Engineer: The target is a bacterial cyclic nucleotide-binding domain-containing protein.

Target sequence: MAQVPPTRLDKPVALRASHLLRDFTDVGVKILAEIASQRSVGKGTYAFKAGEASSMLSFVAKGTLQLLPLDGGAALGEVLSGDTVGGMALLVDCEHVVSALAADDVELLELTRAAFDEMKRTHPRTALKLALALAQDLAERLREAKGPLREFLVWQISKRQV

Starting binder sequence: MKKNLIDYAKEVKEFLDENPDKFSAKNFFEIIEKLRELVDDLPDDDDDDVKEVLEVIELATEVLVEPLQK

Predicted complex (target, then binder):
Amino acid sequence: MAQVPPTRLDKPVALRASHLLRDFTDVGVKILAEIASQRSVGKGTYAFKAGEASSMLSFVAKGTLQLLPLDGGAALGEVLSGDTVGGMALLVDCEHVVSALAADDVELLELTRAAFDEMKRTHPRTALKLALALAQDLAERLREAKGPLREFLVWQISKRQV
Amino acid sequence: MKKNLIDYAKEVKEFLDENPDKFSAKNFFEIIEKLRELVDDLPDDDDDDVKEVLEVIELATEVLVEPLQK
């Protein structure tokens, strides 16, 4: 079946809108745009599921992802346009700790671990800036997470010590 | 006392290698903030130095998130 041509994002514009890249220059954003890939996720389907290997940073360019626990219970939070999910995978080998369900039609820009590893070679300063932005974002989320997502993360951490 | 980026990164790596059980989200936040400050002061880029700092960020993140993956 012929697919309706997807609306291709203006990748630099979409990436510039993200909070993660707020301190990046236009050159840095362009470098990221050249290696990011667009993926559409239809309403009611999962972008990824808890327990799956995590391998890429995803920028939500359009739409909303709903974060859910492994069992598909009550929502833990949302990822809105201009926000990101999964960036820890660029820094460490990990699995998704939550599932992400498309609440409406979602457009993602994705940067794979493999593409990031290549960027360390070709644009090492940009790779370093991205790593720092991701680490800062993780630290902020762990300190300032609210509501059900915070309770879930605290529970996961304390479960290790039982 | 002011440290350059590489000296600080090496100090952090030594701490993580020797004391992973004492590492916390507070340590992580402080380390990342300091690295961001020091990166802004890097006058001459050296690709090997940048790679070393990247490895320290990755190690610190791995030590931080280990509980979340179990």

Analyst: All structures and binding effects here are computed predictions that only experiments could confirm.

Engineer: The starting binder is our reference. What does R36K+D47E+E62K do to it?

Analyst: It is predicted to be neutral. On binder helix 2, K36 keeps arginine's salt bridge to target D23, still sits near the like-charged R22, and exchanges contact with L132 for a hydrogen bond to Q136. On helix 3, E47 and K62 meet target P124 and V92 as their predecessors did. The reference stays.

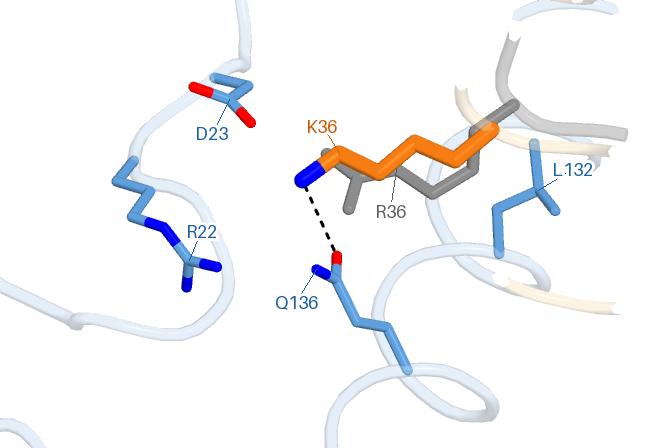
R36K is shown with target R22, D23, L132 and Q136, with the old side chain gray, the new one orange and target residues blue. Only one of the repeated predictions is pictured each time, with dashes for its possible hydrogen bonds; the description keeps to bonds found in a majority of the models.

Engineer: What about F29M+T61D+P67V?

Analyst: That variant is predicted to be strongly deleterious. M29 keeps phenylalanine's contacts with target A139 and R143, but V67 loses R160 and the binder shifts. T61 rested against target L91 and V92, whereas D61 only grazes M88 and V92. A carboxylate in this nonpolar patch is a plausible cause, though it is not tested alone.

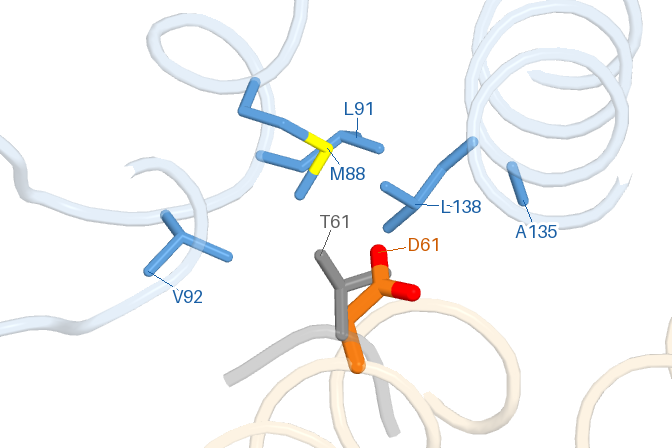
T61D is shown with target M88, L91, V92, A135 and L138.

Engineer: And F28I+V53F?

Analyst: A large deleterious effect is predicted. The binder's F28 ring covered target A135, L138 and A139, while I28 finds no stable partner. F53 touches target L128 just as valine did. I infer that the shorter, branched isoleucine cannot span the ring's site, although crowding at 53 may also contribute.

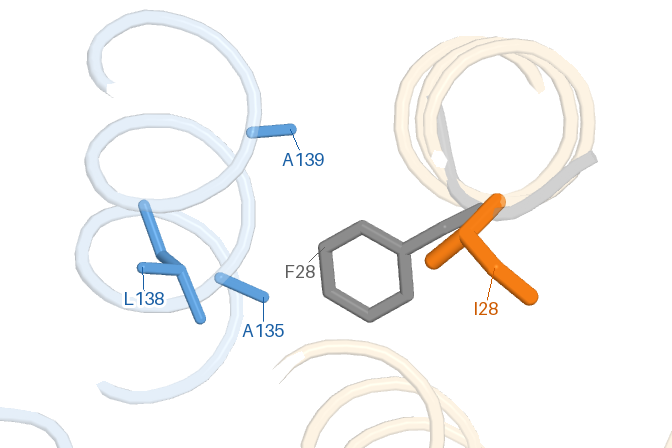
F28I is shown with target A135, L138 and A139.

Engineer: How does L35F+V39L fare?

Analyst: It comes out neutral in the prediction. Both helix 2 positions stay against target L132, and L39 keeps L128 while also reaching K129. This stretch seems to accept larger hydrophobic side chains without rewarding them, so neither is kept.

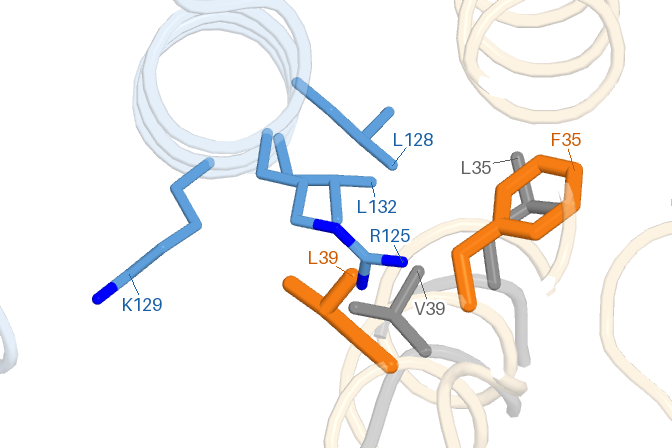
V39L and L35F are shown with target R125, L128, K129 and L132.

Engineer: What happens with F28Y+R36K+L54I?

Analyst: This is predicted to be beneficial, and it becomes the reference. Y28 preserves the aromatic cover over target A135, L138 and A139, and I54 keeps leucine's contacts with K120, A127 and L128. K36 retains D23 and L132, adds a hydrogen bond to Q136 and no longer lies near the positive R22. That looks favorable, but R36K was also in a neutral variant, so no single replacement earns the credit.

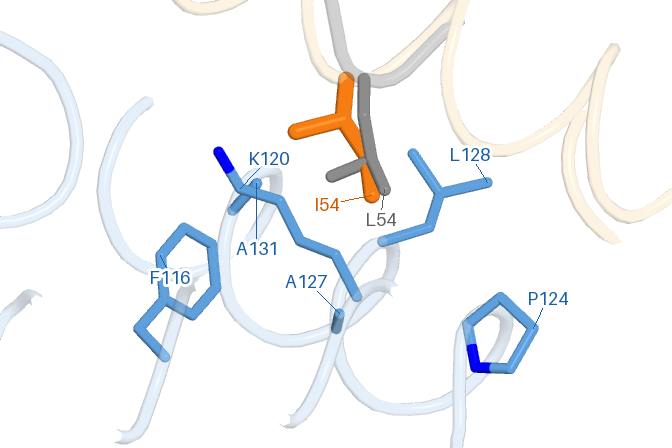
L54I is shown with target F116, K120, P124, A127, L128 and A131.

Engineer: From that reference, what does F29W+D44E give?

Analyst: A neutral prediction, so the reference stands. The larger W29 ring meets the same target A139 and R143 as phenylalanine. In the binder's loop, D44 formed a salt bridge with target R125, which E44 only brushes. That bridge appears dispensable, unless other changes offset its loss.

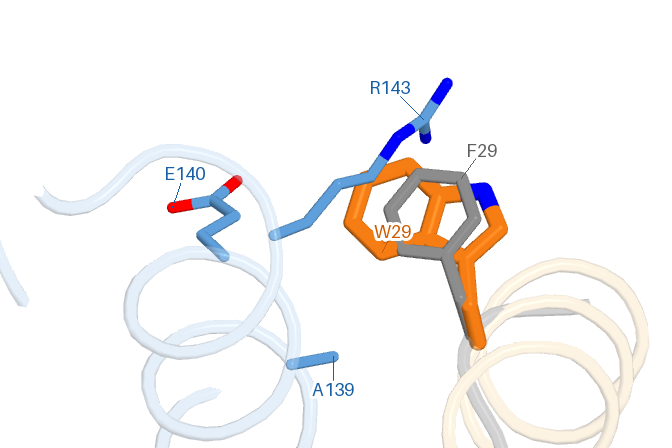
F29W is shown with target A139, E140 and R143.

Engineer: What about D45T+L64V?

Analyst: The pair is predicted to be beneficial and is carried into the reference. D45 hardly reached target R125, while T45 hydrogen-bonds to it through the backbone, and the bonds from binder L42 and D44 to R125 disappear. On helix 3, L64 touched target I157, whereas the smaller V64 meets L142, and binder L68 gains V154. Either the loop rearrangement or this hydrophobic repacking could be responsible.

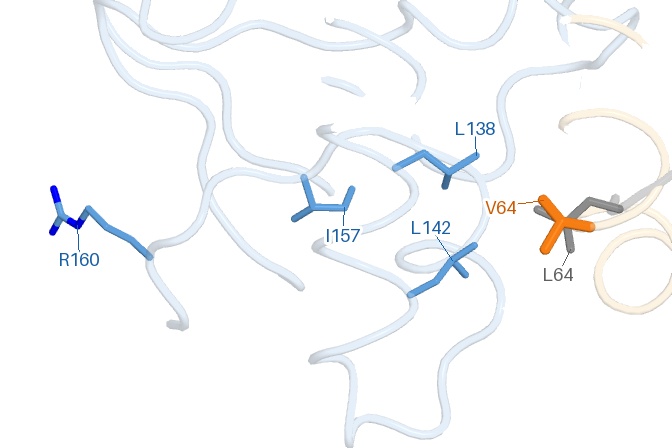
L64V is shown with target L138, L142, I157 and R160.

Engineer: How about P43Y+V50Q?

Analyst: The predicted effect is strongly deleterious. Y43 lies against target R125 and makes a backbone hydrogen bond where proline hardly touched, but binder T45 loses its own bond there. V50 nestled among target P124, R125 and L128, and Q50 keeps only L128. A polar amide probably suits that niche poorly, though removing the loop's proline may also cost something.

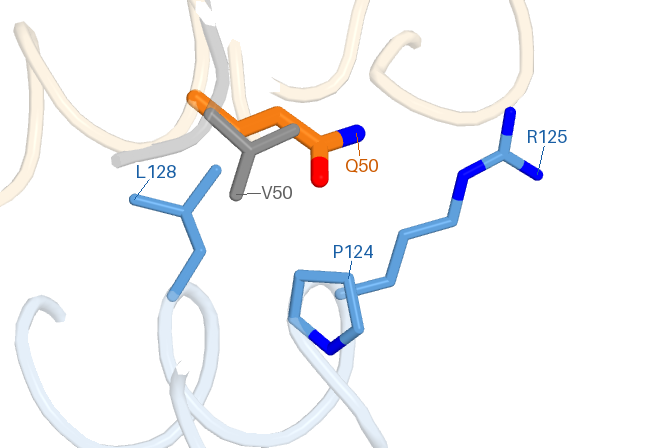
V50Q is shown with target P124, R125 and L128.

Engineer: What does F29Y+V64I+Q69R change?

Analyst: Overall it is predicted to be neutral. Y29 keeps target A139 and R143 and adds a hydrogen bond to the latter, while I64 holds L142 as valine did. R69 bonds to the backbone of target D93, which glutamine only skimmed. The added bonds bring no net gain, perhaps because water competes for them, and the reference is unchanged.

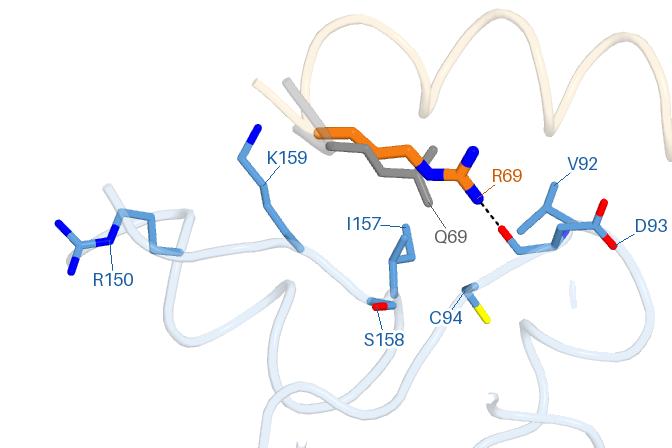
Q69R is shown with target V92, D93, C94, R150, I157, S158 and K159.

Engineer: And D44E+I57F?

Analyst: These are predicted to be markedly deleterious together. E44 loses an already faint contact with target R125. I57 sat against target A131 and L132, but F57 meets A131 and A135, while binder Y28 loses L138 and K36 loses L132. Since D44E appeared in a neutral variant, I suspect the bulky ring, which may disturb its neighbors' fit.

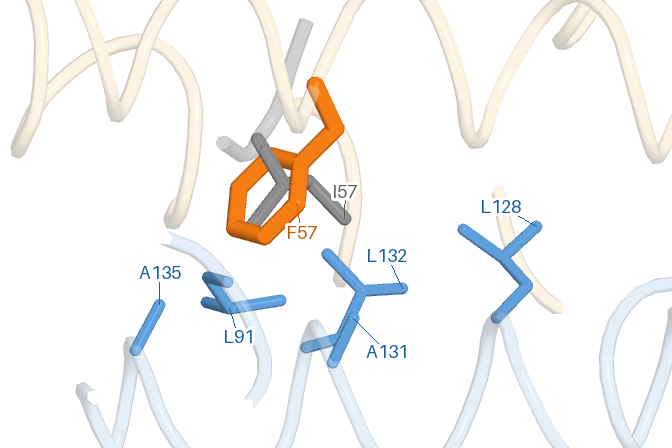
I57F is shown with target L91, L128, A131, L132 and A135.

Engineer: What is the outcome for T45N+I54P+Q69M?

Analyst: It is predicted to be severely deleterious, and no reliable bound arrangement emerges, so the new contacts cannot be read. In the reference, T45 bonds to target R125, I54 lies against K120, A127 and L128, and Q69 skims D93 and C94. Proline lacks the backbone NH that a helix needs, so disruption of helix 3 at 54 is my leading guess.

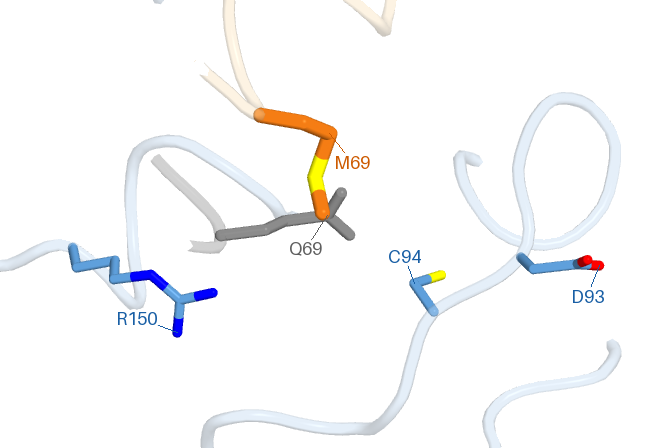
Q69M, laid onto the reference pose, is shown with target D93, C94 and R150.

Engineer: What about I32Y+V64F?

Analyst: That is predicted to be deleterious. Y32 keeps target Q136 but moves from isoleucine's partner A135 to A139. F64 adds target L138 to L142, yet binder L68 loses V154 and K36 loses L132. The rings may be too large for positions that held compact side chains, though their effects cannot be separated.

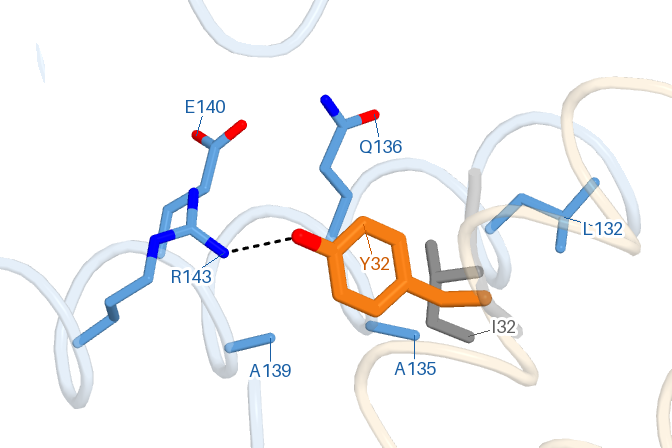
I32Y is shown with target L132, A135, Q136, A139, E140 and R143.

Engineer: How does E58I+V64E+L68I compare?

Analyst: The prediction is strongly deleterious. I58 keeps target L91 but cannot form glutamate's salt bridge with K120. E64 puts a charge where valine met target L142 and scarcely reaches it, and I68 loses V154. The lost charge pair and the acid beside a leucine are both reasonable suspects.

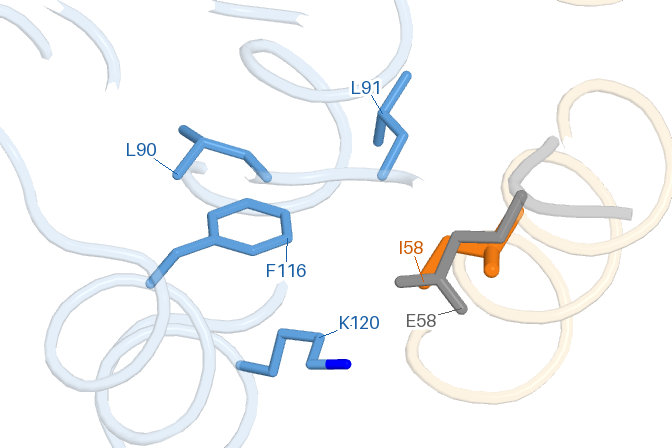
E58I is shown with target L90, L91, F116 and K120.

Engineer: And L35M+K36E+I54V?

Analyst: This variant is predicted to be neutral and is not kept. M35 stays against target L132, and V54 keeps isoleucine's partners while adding F116. E36 gives up the salt bridge to target D23 but still touches L132 and hydrogen-bonds to Q136. Positive charge at 36 therefore seems optional.

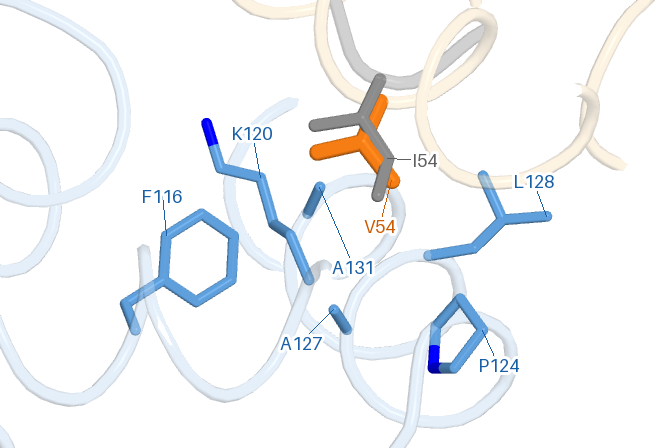
I54V is shown with target F116, K120, P124, A127, L128 and A131.

Engineer: What does I32V+L68I do?

Analyst: Its predicted effect is neutral. V32 retains isoleucine's contacts with target A135 and Q136, and here I68 keeps V154 and adds I157. The reference stays, but this suggests that the earlier E58I+V64E+L68I result owed more to positions 58 or 64 than to 68.

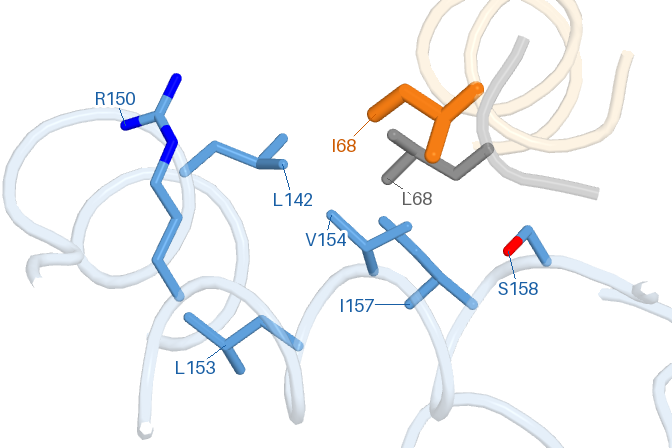
L68I is shown with target L142, R150, L153, V154, I157 and S158.

Engineer: What about F29L+I32V?

Analyst: Neutral is the prediction, leaving the reference in place. L29 reaches target A139 and R143 just as the ring did, and V32 again holds A135 and Q136. Position 29 apparently needs no aromatic ring, and 32 tolerates a slightly smaller branched side chain.

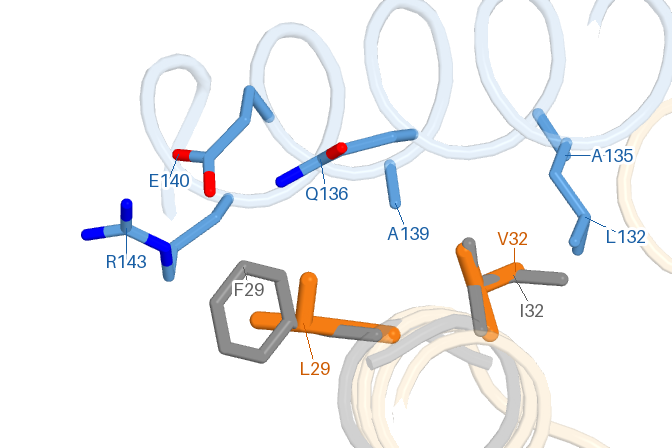
F29L and I32V are shown with target L132, A135, Q136, A139, E140 and R143.

Engineer: How does V50Q+T61I turn out?

Analyst: It is predicted to be strongly deleterious, with no dependable placement of the binder. In the reference, V50 meets target P124, R125 and L128, and T61 meets L91 and V92. V50Q also appeared in another heavy loss, which strengthens the case against it and leaves the effect of isoleucine at 61 unresolved.

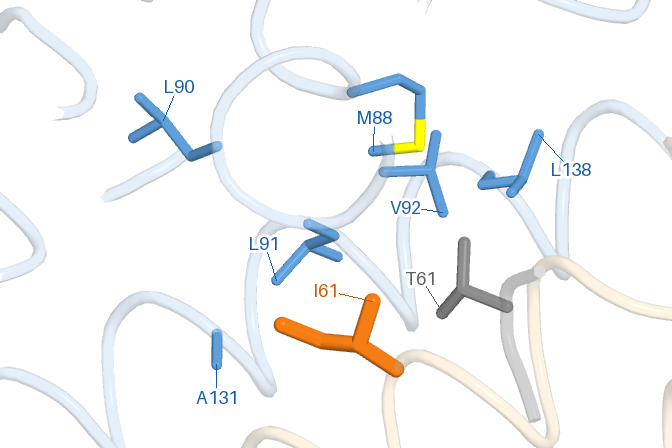
T61I, laid onto the reference pose, is shown with target M88, L90, L91, V92, A131 and L138.

Engineer: And K36S+I54V+L68Y?

Analyst: Together they are predicted to be neutral, so none is adopted. S36 loses target D23 and L132 but keeps the hydrogen bond to Q136, as glutamate did. V54 again adds target F116, and Y68 trades V154 for E151. The end of helix 3 seems able to change partners at little cost.

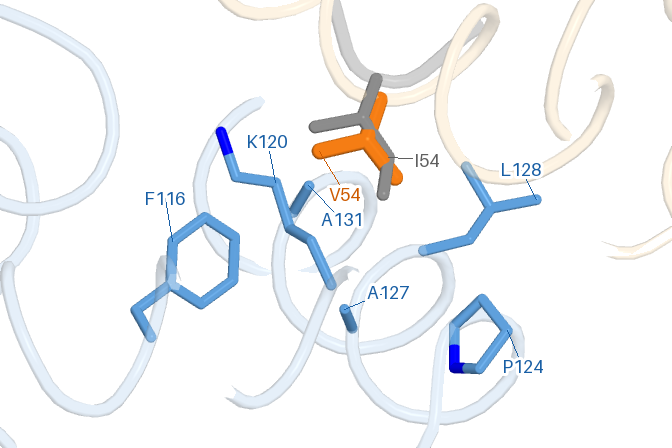
I54V is shown with target F116, K120, P124, A127, L128 and A131.

Engineer: What about L35E+D44K+L68F?

Analyst: That is predicted to be neutral and is not retained. E35 nearly loses leucine's contact with target L132, K44 only brushes R125 as aspartate did, and F68 moves from V154 to L149. The loop's backbone bond to target R125 passes from binder T45 to P43. The contacts do not explain why an acid is tolerated at 35.

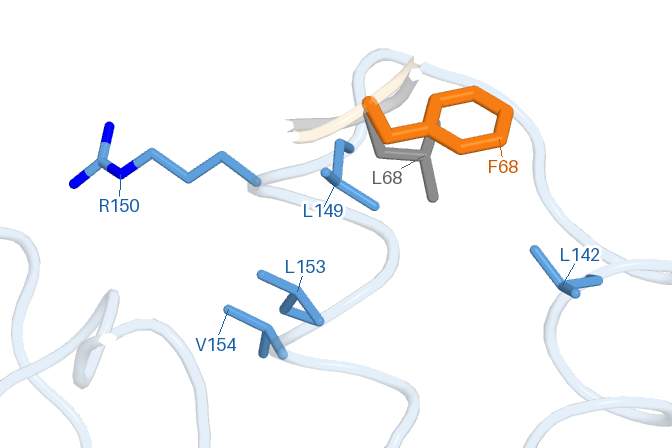
L68F is shown with target L142, L149, R150, L153 and V154.

Engineer: Which design is best overall, and what does this target want?

Analyst: The best carries F28Y+R36K+D45T+L54I+L64V, and is predicted to bind better than the start, with a confidently modelled interface.

Final binder sequence: MKKNLIDYAKEVKEFLDENPDKFSAKNYFEIIEKLKELVDDLPDTDDDDVKEVIEVIELATEVVVEPLQK

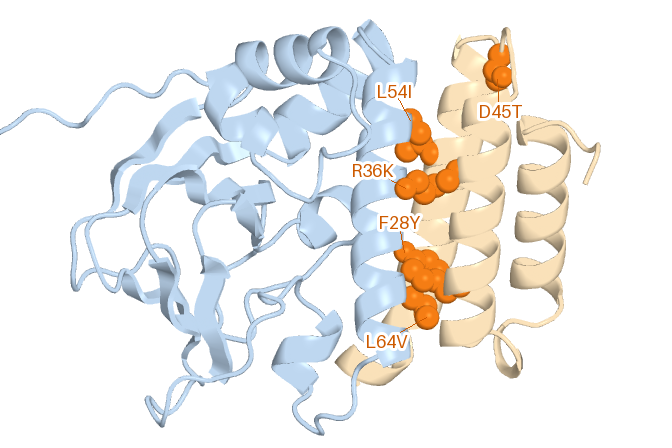
The final complex is shown with the target pale blue, the binder pale orange and side chains that differ from the start as orange spheres.

Analyst: The predictions favor a largely hydrophobic face on binder helices 2 and 3, laid along the target helix from P124 to R143. They favor an aromatic ring at binder 28 over target A135, L138 and A139, and compact aliphatic side chains at 32, 50, 54, 57 and 64. Binder T61 against target L91 and V92, and E58 paired with K120, look worth keeping. Position 36 accepts varied polar side chains that bond to target Q136, while 29 takes several large, mostly nonpolar ones and 35, 44 and 68 are permissive.

With the caveat that replacements always came in groups, the predictions argue against acids at 61 or 64, glutamine at 50, proline within helix 3 at 54, losing the ring at 28 or the glutamate at 58, and adding rings at 32, 53, 57 or 64.